Target, a putative bacterial zinc ribbon domain-containing protein: MDFCQSCGMPLENPGDHGTGSDGGIDNDYWCHCLVAGRFTEPDITMEEMIDKVVGYMENHADIPKGQARPMLVTFMPTLKRWKGEGYFPPTLKHKN

Starting binder, a nanobody: EVQLVESGGGLVQPGGSLRLSCAASGRISNIMVMGWYRQAPGKGRELVAGIPALSDPTGYADSVKGRFTISRDNAKNTLYLQMNSLRPEDTAVYYCAFLTVTRIGGRYEPYLYWGQGTLVTVSS

Structure prediction before any mutation:
């Protein structure tokens, strides 16, 4: 089981995956987070991503307000995008 | 159907220890984070410790740091909380919880599964 390394969305099917700069399937990111090797929201901060995901979760039944955020604050920093030495899009990678 | 079943609660004197367990019945997929919450009388439910499904523990409430340890056994689908140096303010109902996201009909549906809770009472 794999999760998007930017937002935490599950990657259950090949169509869920984003694409690299060569157009191939990316194993780490969701199709709405990485397109052709570039983040769709390149300037979003981790805190803004947490706010976005919390908002999505709290708009659904069975998640009381305030209960999901502490788990996401724990989870989000473990993802490659937010670790500081995680994924670099191919256009930003140091080559050689 | 998924059920989370806590065990290990009870009455203990200050300074004592307890080990809570949470077993998941059935198969739970797409788990992002597992955690222990607690709810003391008259208070809201608060996260005590959280552990991502695929990485090491990353969070403890300040009030329990150094005293509590969260761990998991993925082979047994079991979550644990080792509670040491217990204090009267740790008295609460403790709940395990699994935060999941499942794709249903082209939508992503988050769920927060809860156990029924296990009471921990710390009293002299």
């Amino acid at each position: 089981m794999d999760f998007c390394q930017s937002c935490g969305m599950p990657l259950e099917n090949p169509g869920d995956h984003g694409t690299g700069s060569d157009g191939g399937i990316d194993n780490d990111y969701w199709c709405h987070c990485l397109v052709a090797g570039r983040f769709t929201e390149p300037d979003i901060t981790m805190e803004e991503m947490i706010d976005k995901v919390v908002g999505y979760m709290e708009n659904h039944a069975d998640i009381p307000k305030g209960q999901a955020r502490p788990m996401l604050v724990t989870f989000m920093p473990t993802l490659k995008r937010w670790k500081g030495e995680g994924y670099f899009p191919p256009t930003l990678k140091h080559k050689n | 159907e998924v059920q989370l079943v806590e065990s290990g609660g009870g009455l203990v004197q200050p300074g004592g220890s307890l080990r809570l367990s949470c077993a998941a019945s059935g198969r739970i997929s797409n788990i992002m984070v597992m955690g222990w919450y607690r709810q003391a009388p008259g208070k809201g439910r608060e996260l005590v410790a959280g552990i991502p499904a695929l990485s090491d523990p990353t969070g403890y409430a300040d009030s329990v740091k150094g005293r509590f340890t969260i761990s998991r056994d993925n082979a047994k689908n079991t979550l644990y909380l080792q509670m040491n140096s217990l204090r009267p303010e740790d008295t609460a109902v403790y709940y395990c919880a699994f935060l999941t996201v499942t794709r249903i009909g082209g939508r992503y549906e988050p769920y927060l599964y809860w156990g029924q809770g296990t009471l921990v009472t710390v009293s002299s």

The site combines a largely hydrophobic helical face of the target (M57, M71, L72, F75, T78) with loops near its N-terminus (F3, M9, P10, E12) and the nearby acidic D16. The binder meets it with all three CDR loops and part of the framework. Numbering is sequential along each chain rather than by an antibody scheme, and substitutions are always in the binder.

None of these binders has been made or tested; all structures and binding effects are computed.

## Mutant 1

How does N30R+L54I+L99P compare with the starting design?

Prediction: It comes out far behind, with no reliable bound structure. In the starting design, binder N30 hydrogen-bonds to target E12, binder L54 touches target F3, and CDR3's L99 rests against target M57, M71 and L72. Proline could remove that hydrophobic packing and distort the loop, but no single substitution can be blamed.

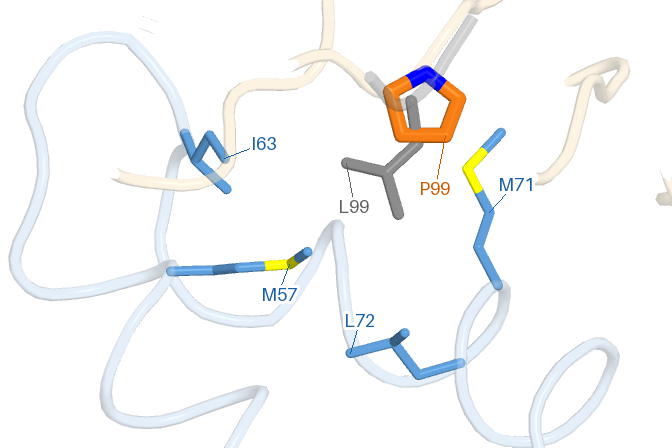
L99P overlaid on the earlier pose near target M57, M71 and L72, with the old side chain gray, the new one orange and target residues blue. Here and below, any dashes link polar atoms that lie close in one sampled model; the discussion ignores those that don't recur across predictions.

## Mutant 2

What does V101A do in CDR3?

Prediction: Computed binding goes up. Alanine still touches target P10, while binder R103 gains contact with target P10 and a backbone hydrogen bond to E12. The smaller side chain may let the loop settle closer, outweighing some packing lost by binder M32 and P52. V101A is carried forward.

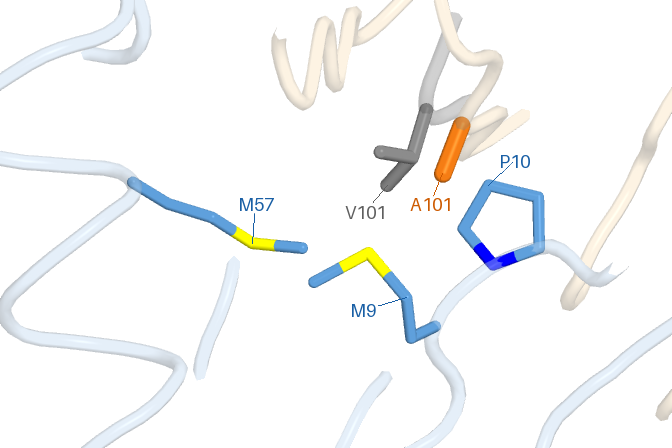
V101A beside target M9, P10 and M57.

## Mutant 3

How does V33M fare in CDR1?

Prediction: The modelled interaction gets much weaker. Methionine keeps valine's contacts with target M71 and F75 and adds T74, but binder P110 and L112 lose target Y56 and I63, respectively. The longer side chain may nudge CDR3 out of place.

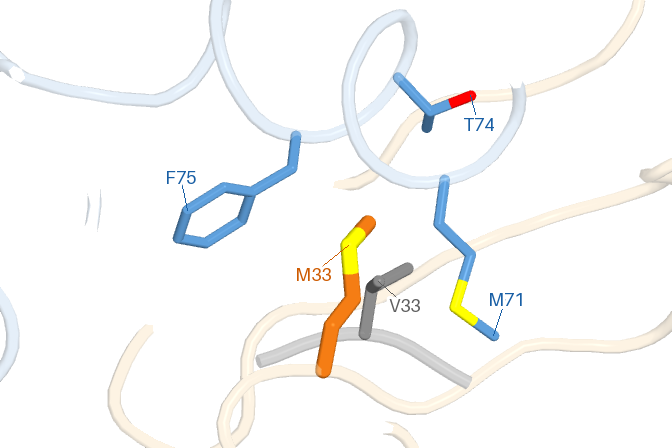
V33M beside target M71, T74 and F75.

## Mutant 4

What follows from M32I+V33I+Y111F?

Prediction: This is a far poorer predicted binder. Position 32 still meets target F3 and F75, position 33 adds target T74, and position 111 remains marginal. Elsewhere, binder L99, R103 and L112 lose packing. Extra bulk at 33 could again be responsible, though it is not isolated here.

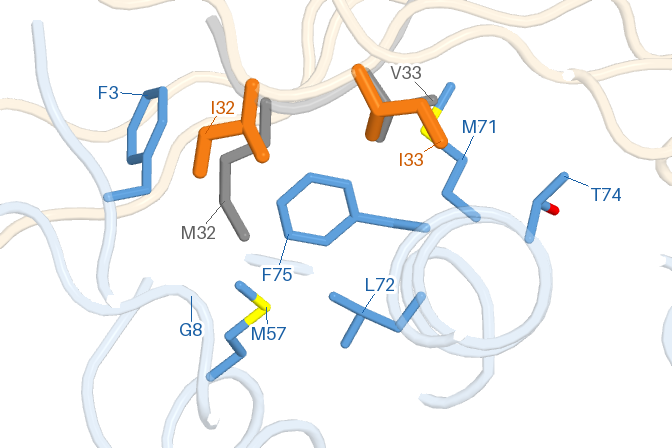
M32I and V33I near target F3, M71, T74 and F75.

## Mutant 5

What happens with P110L in CDR3?

Prediction: Computed binding goes down. Proline lies against target Y56, M57 and A61; leucine keeps M57 but trades the others for V53 and L72. Binder R103 also loses its backbone hydrogen bond to target E12, suggesting that proline's rigid ring helps shape the loop.

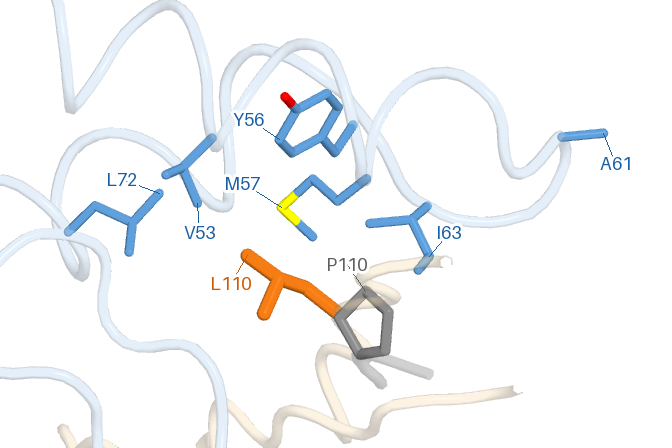
P110L among target V53, Y56, M57, A61 and L72.

## Mutant 6

How does P57R fare in CDR2?

Prediction: It comes out ahead. Proline touches only target T78, whereas arginine also reaches P77, and binder S55 now meets target T78. No salt bridge appears, so the benefit may come from reach or a freer backbone. P57R joins V101A in the best design so far.

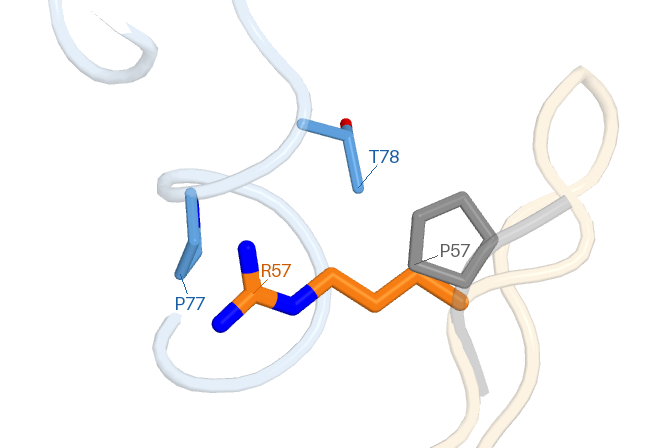
P57R beside target P77 and T78.

## Mutant 7

What is the effect of V33A?

Prediction: Computed binding drops sharply. Alanine retains target M71 but no longer reaches F75, and binder L47 and L112 both lose target M71. With methionine also faring badly, valine seems to be a close fit for this hydrophobic spot.

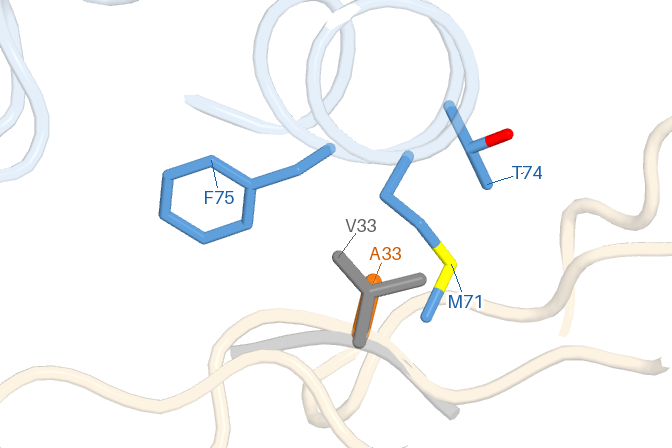
V33A beside target M71, T74 and F75.

## Mutant 8

Where does S55E+L99N+Y111N stand?

Prediction: It falls far behind. Binder E55 gains a salt bridge to target K83, and position 111 still only grazes target I63. Asparagine at 99 keeps target M71 but loses M57. A polar amide among methionines is a plausible cause, although the substitutions are not tested separately.

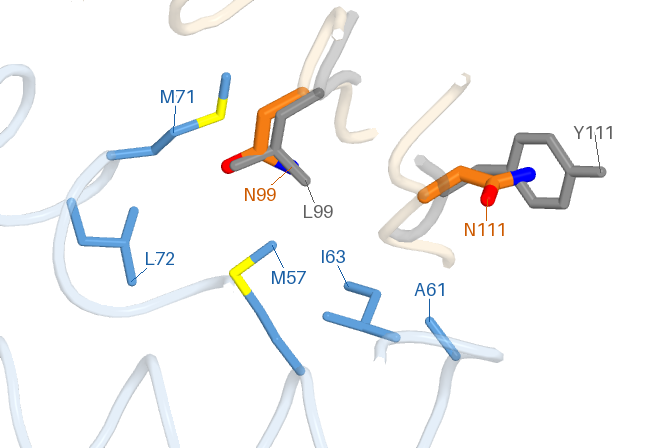
L99N and Y111N near target M57, I63 and M71.

## Mutant 9

What does L112F do in CDR3?

Prediction: Computed binding is essentially unchanged. Phenylalanine keeps leucine's contacts with target I63 and M71 and extends to P64, Q67 and A68, while binder R103 loses target M9. The ring fits, but the wider contact brings no clear gain, and the best design so far keeps leucine.

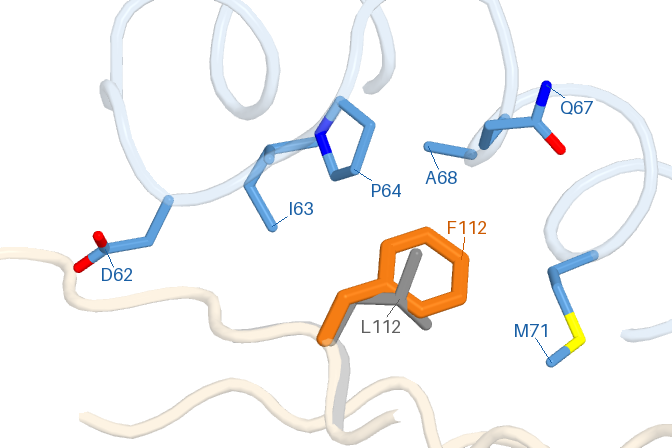
L112F among target I63, P64, Q67, A68 and M71.

## Mutant 10

How does S55T+G59I+R103F compare?

Prediction: The modelled interaction becomes far weaker. In CDR2, T55 loosens its contact with target T78, while I59 packs against target T74. Phenylalanine at 103 still covers target M9 and P10, but arginine's salt bridge to D16 and backbone hydrogen bond to E12 disappear. Losing these polar links probably hurts, though the CDR2 substitutions may contribute.

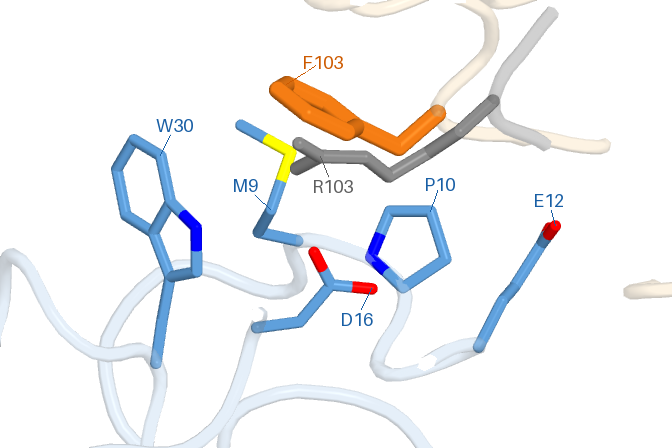
R103F near target M9, P10, E12 and D16.

## Mutant 11

What happens with R57N?

Prediction: The result is a poorer predicted binder. Asparagine touches target T78 but, like the original proline, misses P77. A short polar side chain may cover this helix less well, and arginine stays.

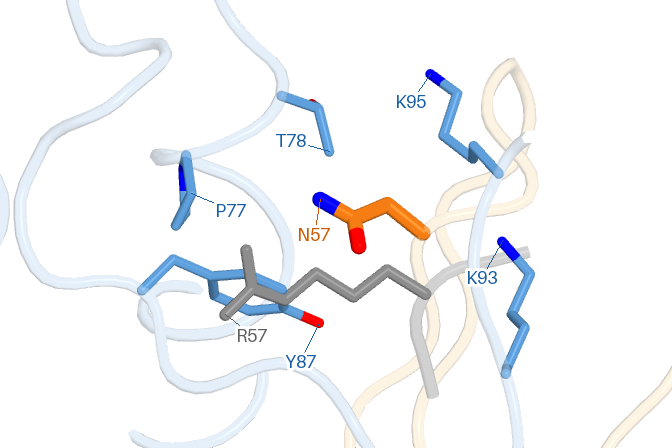
R57N near target P77 and T78.

## Mutant 12

How does N30V fare in CDR1?

Prediction: It comes out well behind, by a large margin. Valine keeps asparagine's contact with target M1 and adds F3, but binder T102 loses its hydrogen bond to target E12, and binder R103 slips off target M9 and P10. A branched hydrophobic group here may disturb the neighboring CDR3.

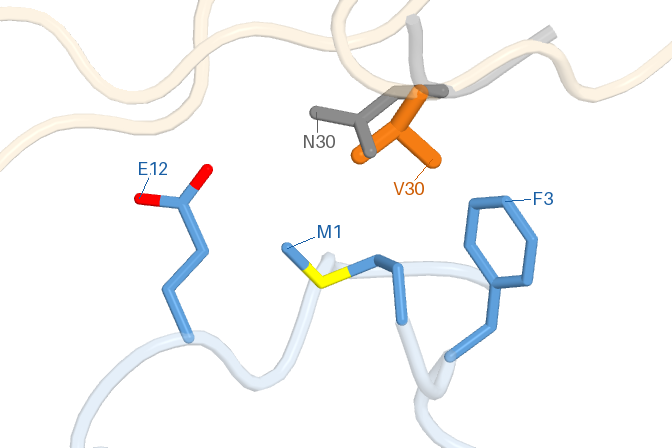
N30V near target M1, F3 and E12.

## Mutant 13

What follows from N30G+P52S+L112F?

Prediction: The modelled interaction gets stronger. Binder G30 only brushes target M1 and F3. In CDR2, S52 gives up proline's contact with target T74 but hydrogen-bonds to T78, and binder L54 gains target F3 and F75. Binder F112 again spreads from target I63 to M71. Since L112F alone is neutral, the gain probably involves one or both of its partners. All three are carried forward.

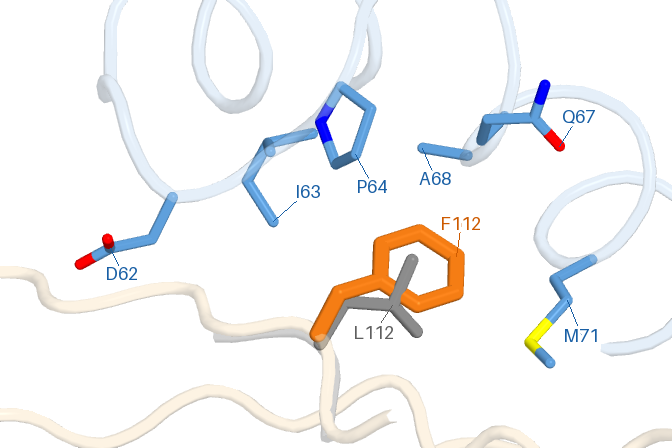
L112F among target I63, P64, Q67, A68 and M71.

## Mutant 14

What is the effect of R57E?

Prediction: Computed binding stays about level. Glutamate keeps target T78 but loses P77, and binder R45 loses a backbone hydrogen bond to target Q67. Neither positive charge nor the P77 contact therefore seems essential, and the contacts do not explain why glutamate is tolerated when asparagine, in the earlier design, is not. Arginine is retained.

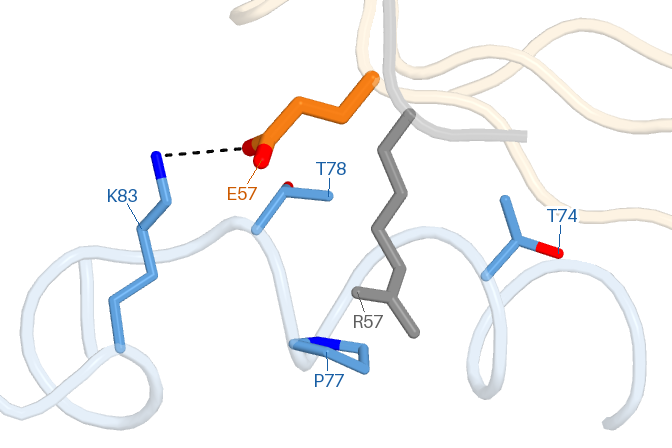
R57E near target T74, P77, T78 and K83.

## Mutant 15

How does R57L compare?

Prediction: It comes out roughly even. Leucine packs against target P77 and T78 as arginine does, consistent with a position that needs no charge. New backbone hydrogen bonds from CDR3 to target E12 and N13 bring no clear advantage, so arginine remains.

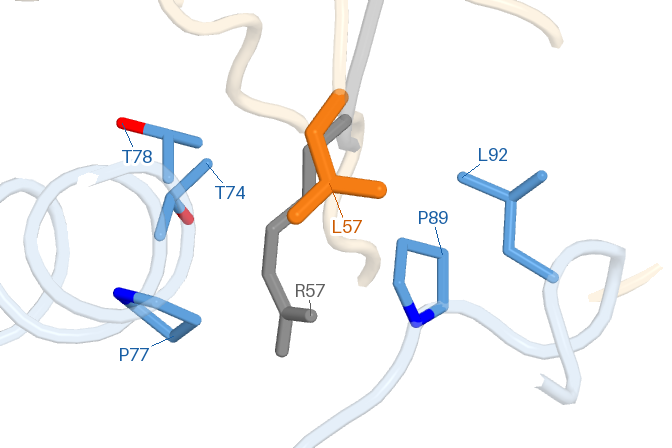
R57L beside target P77 and T78.

## Mutant 16

Where does S55L+P110F+F112D stand?

Prediction: It is a much poorer predicted binder, and its placement on the target is uncertain. Binder S55 is peripheral beforehand, but P110 sits against target M57, H60 and I63, and F112 covers target I63 and M71. A bulky ring at 110 or a charge on this nonpolar surface could each be disruptive; their effects cannot be separated.

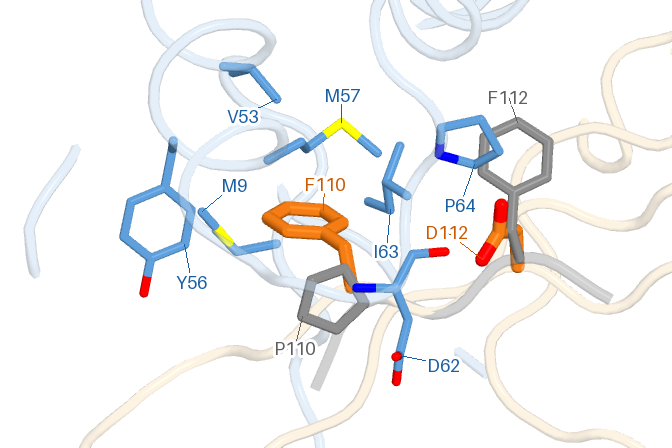
P110F and F112D near target M57, I63 and P64.

## Mutant 17

What does G35D do at the end of CDR1?

Prediction: Computed binding falls steeply, and no dependable complex emerges. Glycine just skims target M71, around which binder V33, Y37, L47 and L99 gather. Aspartate probably forces both bulk and charge into this tight hydrophobic space.

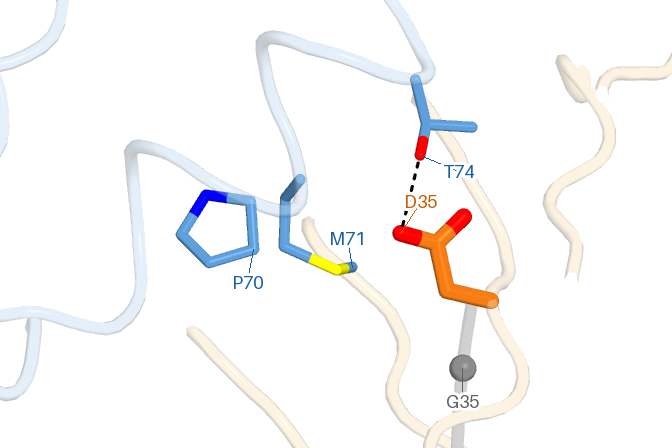
G35D near target P70, M71 and T74.

## Mutant 18

How does S52P+A101V+F112L fare?

Prediction: It comes out far behind. These substitutions restore starting residues: P52 loses the hydrogen bond to target T78, V101 adds target F3, and L112 retreats to target I63 and M71. Binder R103 also leaves target M9 and P10. This fits the earlier benefit of alanine at 101, without showing each reversal's share.

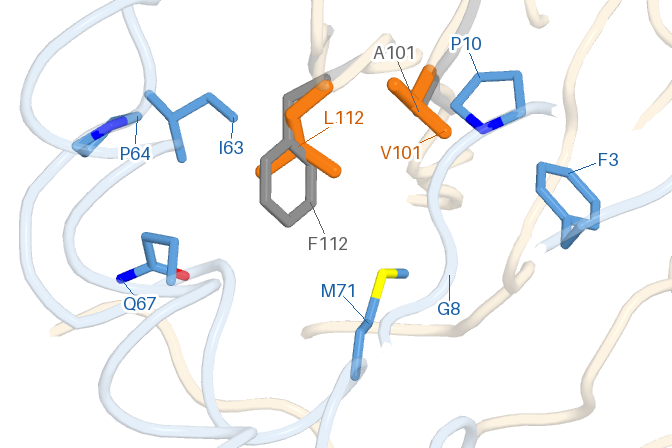
F112L and A101V near target F3, P10, I63 and M71.

## The resulting design

The overall best is mutant 13, carrying N30G+P52S+P57R+V101A+L112F. It is a far better predicted binder than the start, and its interface is modelled with confidence.

Final sequence: EVQLVESGGGLVQPGGSLRLSCAASGRISGIMVMGWYRQAPGKGRELVAGISALSDRTGYADSVKGRFTISRDNAKNTLYLQMNSLRPEDTAVYYCAFLTATRIGGRYEPYFYWGQGTLVTVSS

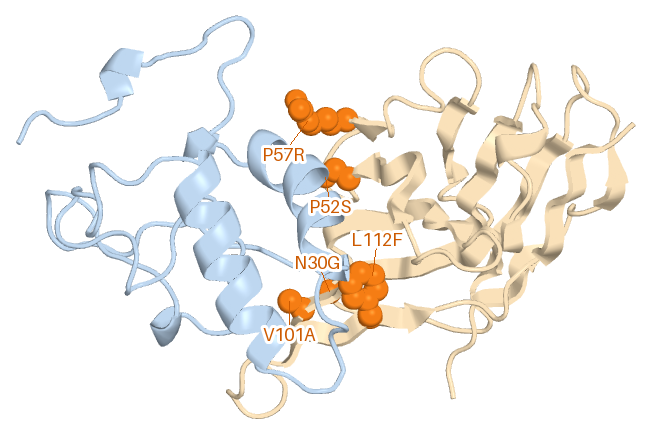
The final complex, with the target pale blue, the binder pale orange and side chains that differ from the start as orange spheres.

## What this target wants

The predictions favor a closely fitted hydrophobic core over target M57, M71 and F75, supplied by binder M32, V33, L47 and L99. Valine suits 33 better than methionine or alanine, and glycine leaves room at 35. In CDR3, they favor a small residue at 101, proline at 110, and leucine or phenylalanine at 112.

Around that core, the best design pairs binder R103 with target D16 and E12, and binder S52 with target T78, and has glycine at 30. Evidence for these choices comes from combined substitutions. Binder position 57 is more permissive, accepting arginine, glutamate or leucine, while proline and asparagine fare worse.

The predictions argue against charged or polar groups in the core, valine at 30, and added bulk that shifts CDR3. A new contact is of little use if it displaces those already holding the interface together.